# Exploring a nanobody's interface with Sporosarcina ubiquitin

The target was ubiquitin from Sporosarcina.

Target sequence: MYVEVTIDVKKYGAEEFDLRLSDLHTLKKLIDIAWQVRSISEKQREGHWIRVVNKNKAYPGYLTLAECGITTGDRVEVM

Starting nanobody, numbered sequentially along its chain: QVQLQESGGGLVQAGGSLRLSCAASGNISSDDLMGWYRQAPGKEREFVAAILGEDTLAYADSVKGRFTISRDNAKNTVYLQMNSLKPEDTAVYYCASLTRGYWGQGTQVTVSS

A model of the two together, with the target as the first chain:
């Protein structure tokens, strides 16, 4: 299933953007896309954690979006 | 080595449409993250849209709902359909292969009021 989420990378000095992707992708893949799209030079932090802002829950990068229950309209912050 | 060539830029009235094309002259995999960026005079280059494969799509908030990125892998070409154009969309638009670090020369888009 494809989901559309807002990607918050403000901790890394970059503007947010919208991303549509399959929920079978890992959170690490989502972070990789964000790094390329926003040209982030800082290294990704260990564990590749994201926080689902509107649900206030954090998940490690090896989980898929589906395993985290991430759905269209969610805002995800790269920790 | 890959060369990227943009086309389709020009002058258009506000509310109008343009379609930009980015033709690649080398081997571009469907696994390459391809994107469009723009730079207006006196401003930093900003992200517009990106595509990985055919269905992984990213958009800046400022263009969401108005612009559509797509690709035709058989033609080794990426497109940016720009609808409901506004004067603030005026910029040089660059195509890029983010996975490989290649950039095009840019195409001017000018939206008159």

Every structure and every effect on binding described here was computed rather than measured.

## The CDR loops and the target's helix

The first variant combined L52E in CDR2 with R100S in CDR3, and it outperformed the starting nanobody in silico. The binder's L52 had only grazed K29 and I33 on the target's helix, whereas E52 formed a salt bridge with K29. Leucine offers nothing to a lysine's positive charge, while glutamate can pair with it. Position 100 made no lasting contact with the target as either arginine or serine. The salt bridge was therefore the likelier source of the gain, although the two swaps were not tested separately. Both were carried forward, and this variant became the current lead.

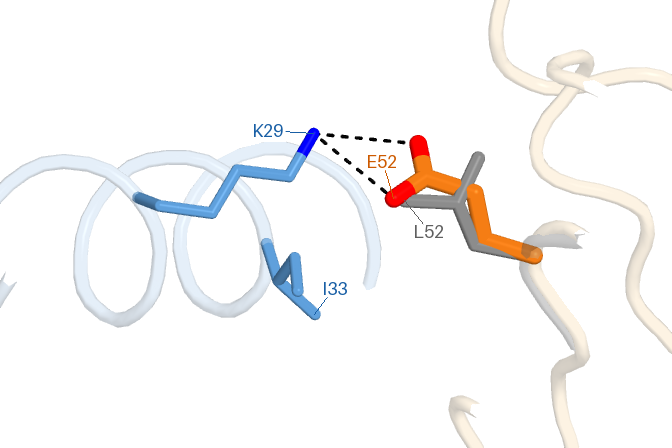
The L52E swap beside target K29 and I33, with the old side chain in gray, the new one in orange and the target's residues in blue. The close-ups each come from a single predicted structure, whose polar contacts are dashed; the discussion ignores those that don't recur across predictions.

With E52I, predicted binding was far weaker than for the current lead. The swap removed the carboxylate that had paired with target K29, and the model could no longer place the nanobody with confidence. Isoleucine might seem a reasonable neighbor for target I33, but the result suggested that hydrophobic bulk here could not substitute for the charge pair.

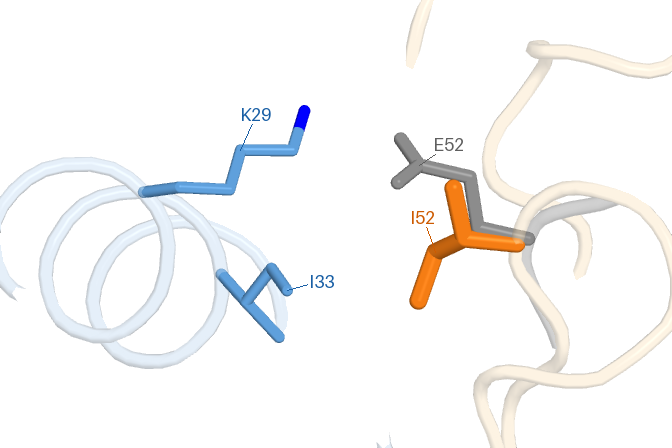
The E52I swap, shown with target K29 and I33.

A58V, also in CDR2, underperformed in silico. The binder's A58 rested against target F17, and valine kept that contact, so no lost partner explained the decline. Valine carries two more methyl groups, branching close to the backbone, and these may have crowded a space that alanine already filled.

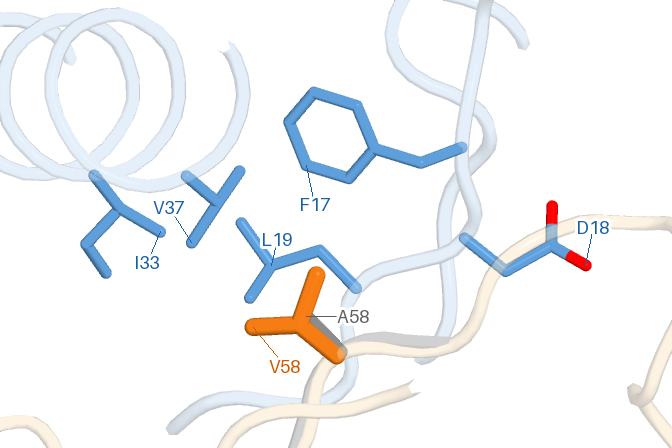
The A58V swap among target F17, D18, L19, I33 and V37.

In CDR1, L33M made the nanobody much less likely to bind, by the model. The binder's L33 had lain against Q36 of the target's helix, and with methionine no reliable arrangement of the complex emerged. The two side chains are similar in size and both are hydrophobic, but methionine is unbranched and more flexible. The contact may have depended on leucine's particular shape.

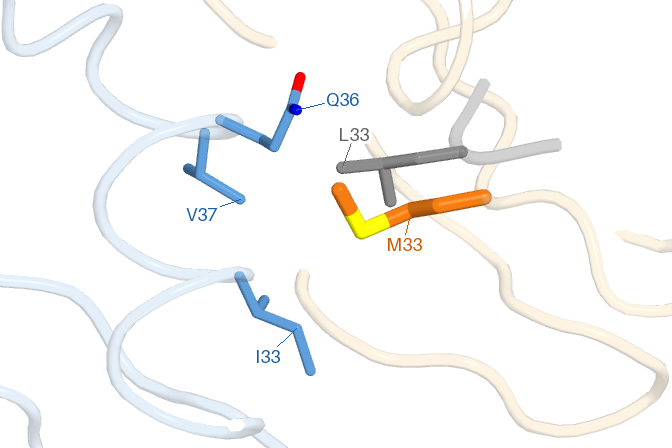
The binder's L33M swap next to target I33, Q36 and V37.

The next variant paired E52V with A58Y, and it underperformed the current lead by a wide margin in silico. Its position on the target was uncertain, leaving only the old contacts to reason from. Valine could not keep the salt bridge to target K29, and tyrosine put a large ring where a single methyl had met target F17. Either swap could have done the damage, and neither was kept.

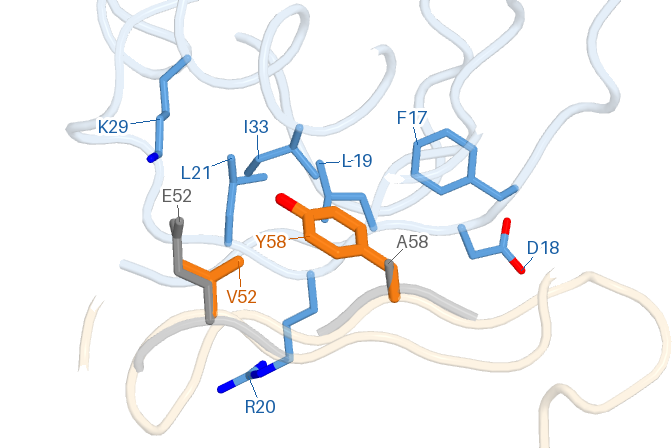
A58Y and E52V laid onto the earlier design's pose, with target F17, D18, L19, R20, L21, K29 and I33.

## The strand pairing and the contacts around it

When L57D and A58G were made together in CDR2, predicted binding was much weaker. The binder's L57 had shared a backbone hydrogen bond with R20, on a target strand, and had also packed against that residue. D57 kept the hydrogen bond and added a salt bridge to R20. G58, however, gave up alanine's contact with target F17 and only brushed D18 and L19. Elsewhere, binder T56 settled against target L21 and binder L98 against target Q36, while binder D55 lost a hydrogen bond to target Y2.

A new salt bridge was thus no guarantee of a better prediction. The loss of nonpolar packing, or the extra backbone freedom of glycine, may have outweighed it, but the effects of the two swaps could not be separated.

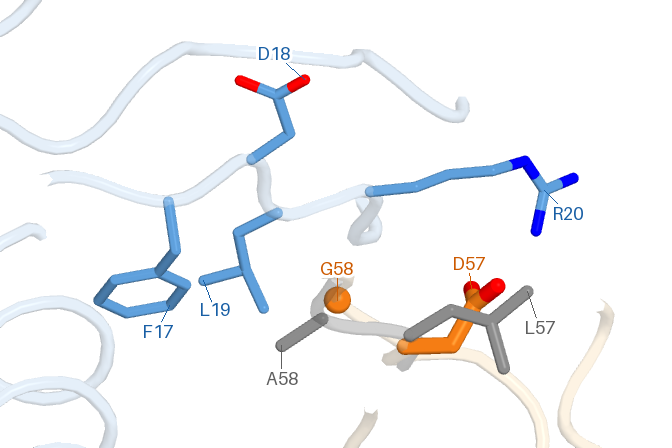
The L57D and A58G swaps alongside target F17, D18, L19 and R20.

A variant carrying Y59F in CDR2 and L98M in CDR3 was far less likely to bind, by the model. F59 lacked tyrosine's hydroxyl but preserved the backbone hydrogen bond with target D18. The binder's L98 had sat against target V37, whereas M98 made only glancing contact with Q36 and V37. A new hydrogen bond from binder T99 to target Q36 did not make up the difference. Looser packing against the helix was the more visible explanation, though a cost from Y59F could not be excluded.

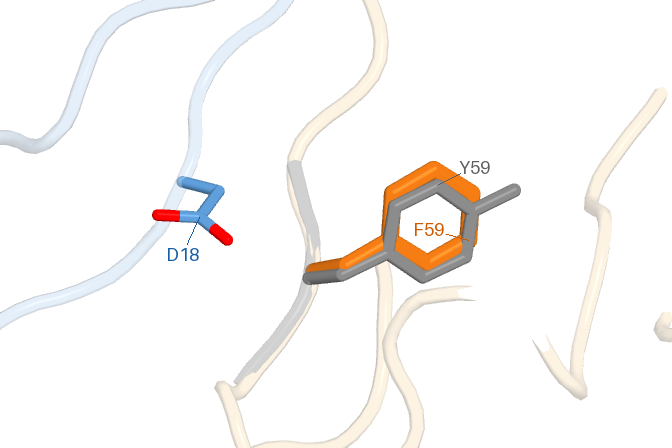
The Y59F swap beside target D18.

L98Y on its own underperformed heavily in silico. Leucine had given target V37 a compact aliphatic partner, and with tyrosine the model found no convincing way to dock the nanobody. A rigid ring with a polar tip was probably a poor fit for this small hydrophobic contact. Together with the methionine variant, this pointed to a preference for leucine's shape at position 98.

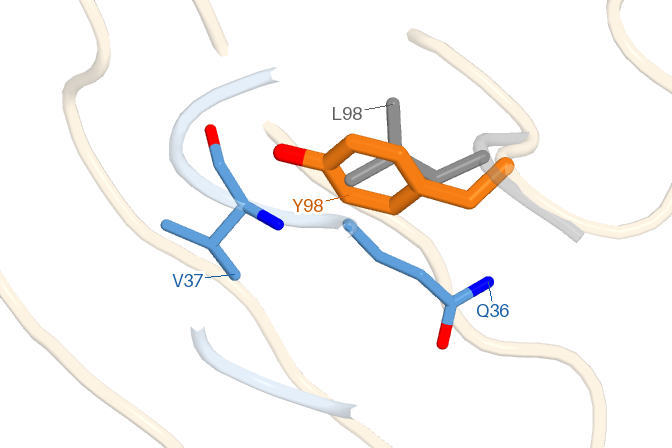
L98Y superimposed on the earlier design's pose, with target Q36 and V37.

Back in CDR2, E52Q left predicted binding far weaker. The current lead's salt bridge to target K29 was no longer possible, and the complex had no dependable geometry. This was an informative comparison because glutamine has nearly the size and shape of glutamate and can still form hydrogen bonds, but is neutral. The negative charge itself appeared to be what mattered at position 52.

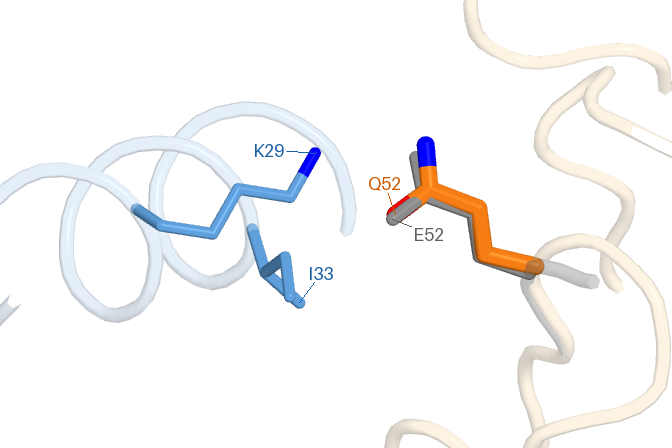
E52Q laid onto the earlier design's pose, near target K29 and I33.

Combining L57P with Y59F produced a variant much less likely to bind, by the model. In the current lead, these two positions hydrogen-bonded backbone to backbone with target R20 and D18, as neighboring strands do in a sheet. The variant could not be placed reliably. Proline has no amide hydrogen to donate and restricts the backbone's shape, so it plausibly disrupted this pairing, although Y59F again came with a second swap and its share remained unknown.

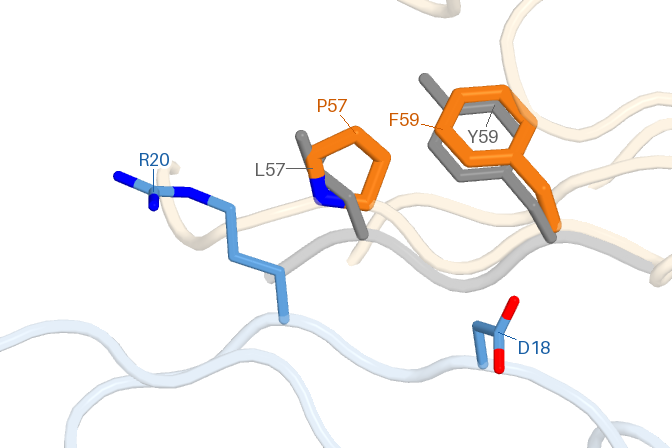
L57P and Y59F overlaid on the earlier design's pose, with target D18 and R20.

Predicted binding was also far weaker with A58S in CDR2 plus T99S in CDR3. Position 99 hardly reached target Q36 before or after. S58 traded alanine's contact with target F17 for a hydrogen bond to the backbone of D18 and packing against L19. Meanwhile, binder Y59 lost its backbone hydrogen bond with target D18. In the framework, binder K64 stopped packing against target D18, and binder F47 against target R38. One reading was that the hydroxyl of S58 competed for the target's backbone and shifted the surrounding interface, but A58S was never tested alone.

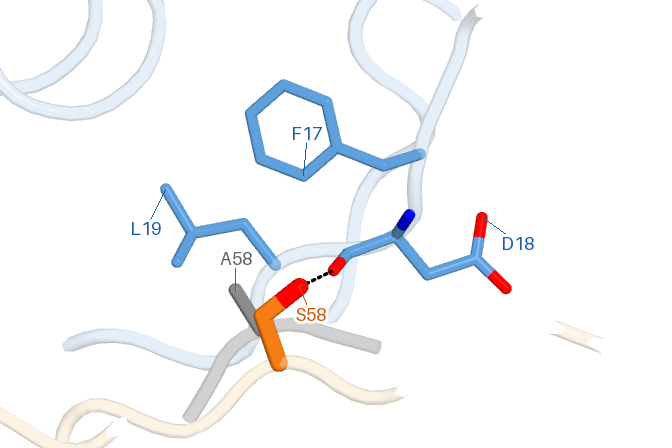
The A58S swap with target F17, D18 and L19.

The double swap E52I and L57I greatly underperformed in silico, and it yielded no trustworthy structure of the complex. E52I, which removed the salt bridge to target K29, had already caused a large drop by itself. The variant therefore revealed little about whether isoleucine could take over the contacts of binder L57 with target R20. The current lead still carried only L52E and R100S.

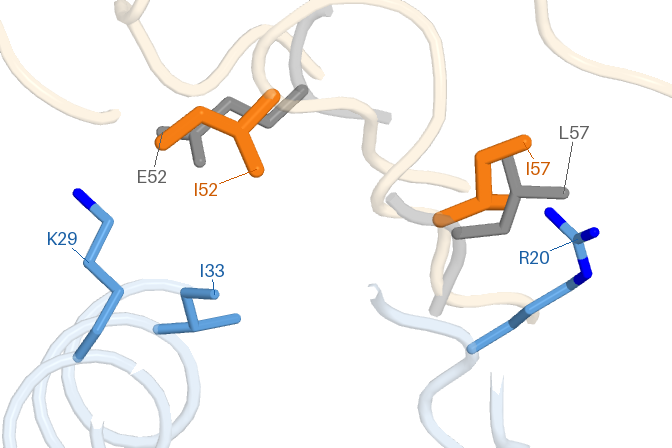
The L57I and E52I swaps, shown with target R20, K29 and I33.

## CDR2 beside target F17 and D18

Y59S made the nanobody more likely to bind, by the model. Serine kept the same backbone hydrogen bond with target D18 that tyrosine had made, so the contacts did not explain the gain. Because that bond involved only main-chain atoms, the aromatic ring may have been dispensable, and a small polar side chain may have let the strands sit together more easily. The swap joined L52E and R100S in the current lead.

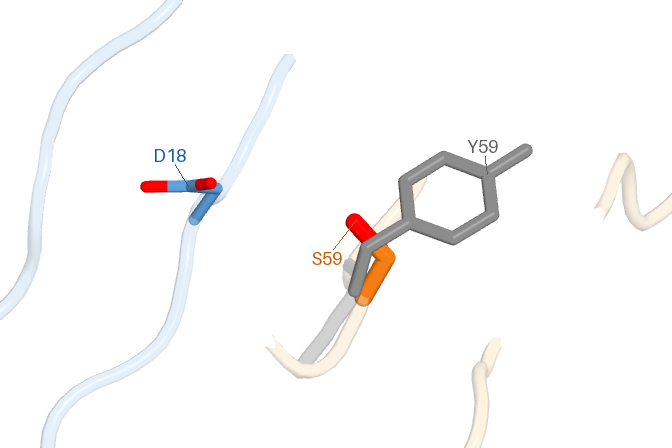
The Y59S swap next to target D18.

At the same position, S59K gave much weaker predicted binding. A lysine near acidic target D18 might have looked attractive, yet the model no longer settled on a bound arrangement. Serine's contact had been with the backbone of D18, whose side chain had a salt-bridge partner in binder K64 from the start. A second long, positive side chain may have disturbed that neighborhood, though there was no reliable structure to confirm it.

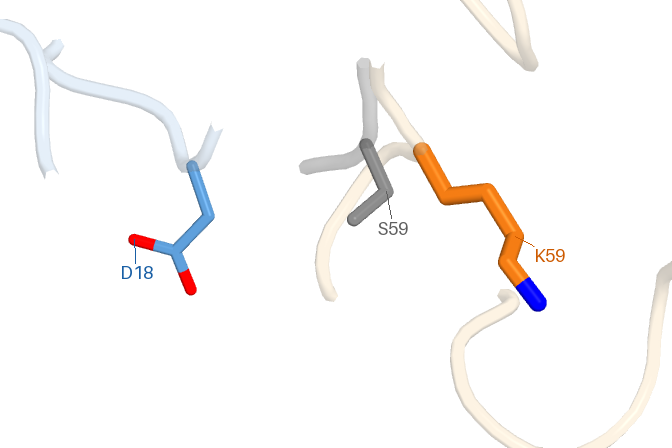
The S59K swap next to target D18.

A58V was then tried again, now alongside S59, and it underperformed the current lead severely in silico. Valine retained alanine's contact with target F17 and also reached target V37. Touching more of the target did not amount to fitting it better, and the extra bulk may have strained the adjacent strand pairing. With two declines from this single swap, one of them large, position 58 appeared to have little room to spare.

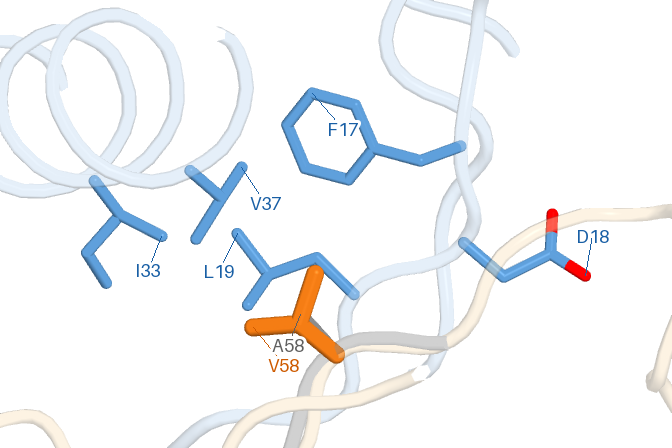
The A58V swap surrounded by target F17, D18, L19, I33 and V37.

With S59N, predicted binding was essentially unchanged. Asparagine maintained the backbone hydrogen bond with target D18, just as serine had. Both are fairly small, polar and uncharged, which suggested that this class of side chain suited the position better than tyrosine's ring or lysine's long, charged chain. The current lead kept S59.

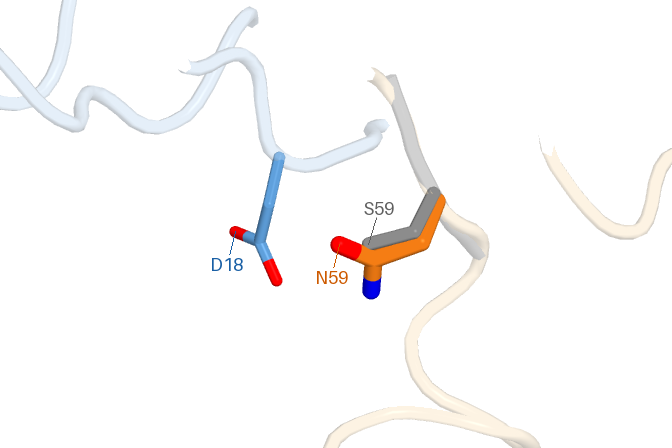
The S59N swap beside target D18.

## CDR2 beside target L21 and H25

The CDR2 swap T56I outperformed the current lead in silico. The binder's T56 had been within reach of target L19, R20, L21, H25 and I33 without engaging any of them firmly. I56 packed against L21, on a target strand, and H25, in a target loop. Isoleucine keeps threonine's branching near the backbone but replaces the hydroxyl with a longer hydrocarbon arm, which probably filled this partly hydrophobic space more completely. The swap was kept.

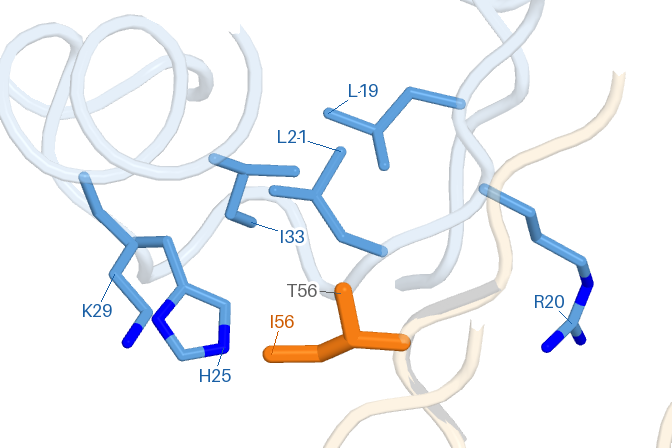
The T56I swap among target L19, R20, L21, H25, K29 and I33.

## The whole interface

The best design overall carried L52E, T56I, Y59S and R100S. Its predicted binding was far stronger than that of the starting nanobody, and its interface was modelled with confidence.

Final sequence: QVQLQESGGGLVQAGGSLRLSCAASGNISSDDLMGWYRQAPGKEREFVAAIEGEDILASADSVKGRFTISRDNAKNTVYLQMNSLKPEDTAVYYCASLTSGYWGQGTQVTVSS

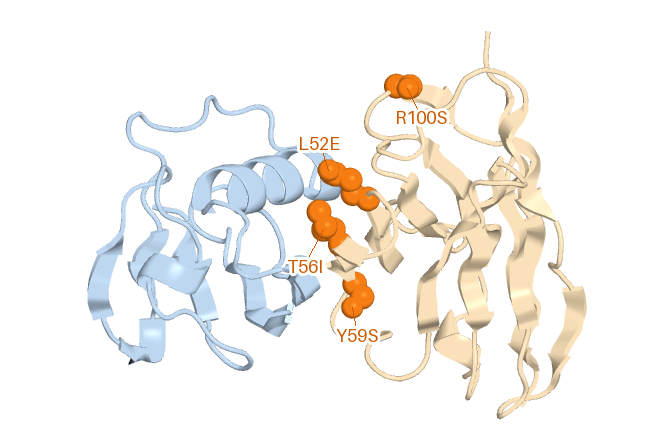
The whole final complex, with the target in pale blue, the binder in pale orange and the side chains that differ from the start as orange spheres.

The predictions favored a binder whose CDR2 ran along the target's strand, with backbone hydrogen bonds from binder positions 57 and 59 to target R20 and D18. Along that stretch they favored hydrophobic isoleucine at 56 against target L21 and H25, leucine at 57 against R20, alanine at 58 against F17, and a small, neutral, polar residue such as serine or asparagine at 59. Toward the target's helix, they favored a negative charge at binder position 52 to pair with K29, and leucines at binder positions 33 and 98 to meet Q36 and V37.

Several binder residues supported this arrangement but were never varied. D55 hydrogen-bonded to target Y2, Y37 hydrogen-bonded to the backbone of target V37, F47 lay against target F17, V37 and R38, and K64 formed a salt bridge with target D18. Binder D61 remained close to the like charge of target D18, a possible repulsion that went untested.

The clearest things to avoid, by the model, were losing the charge at binder position 52, enlarging A58 to valine, placing lysine at 59, and exchanging L33 for methionine or L98 for tyrosine. Proline or aspartate at 57, glycine, serine or tyrosine at 58, and methionine at 98 also looked unfavorable, although each appeared only alongside another swap. Overall, the predictions favored preserving the backbone pairing and the snug existing contacts, while giving loosely engaged positions a side chain that matched the nearby target surface.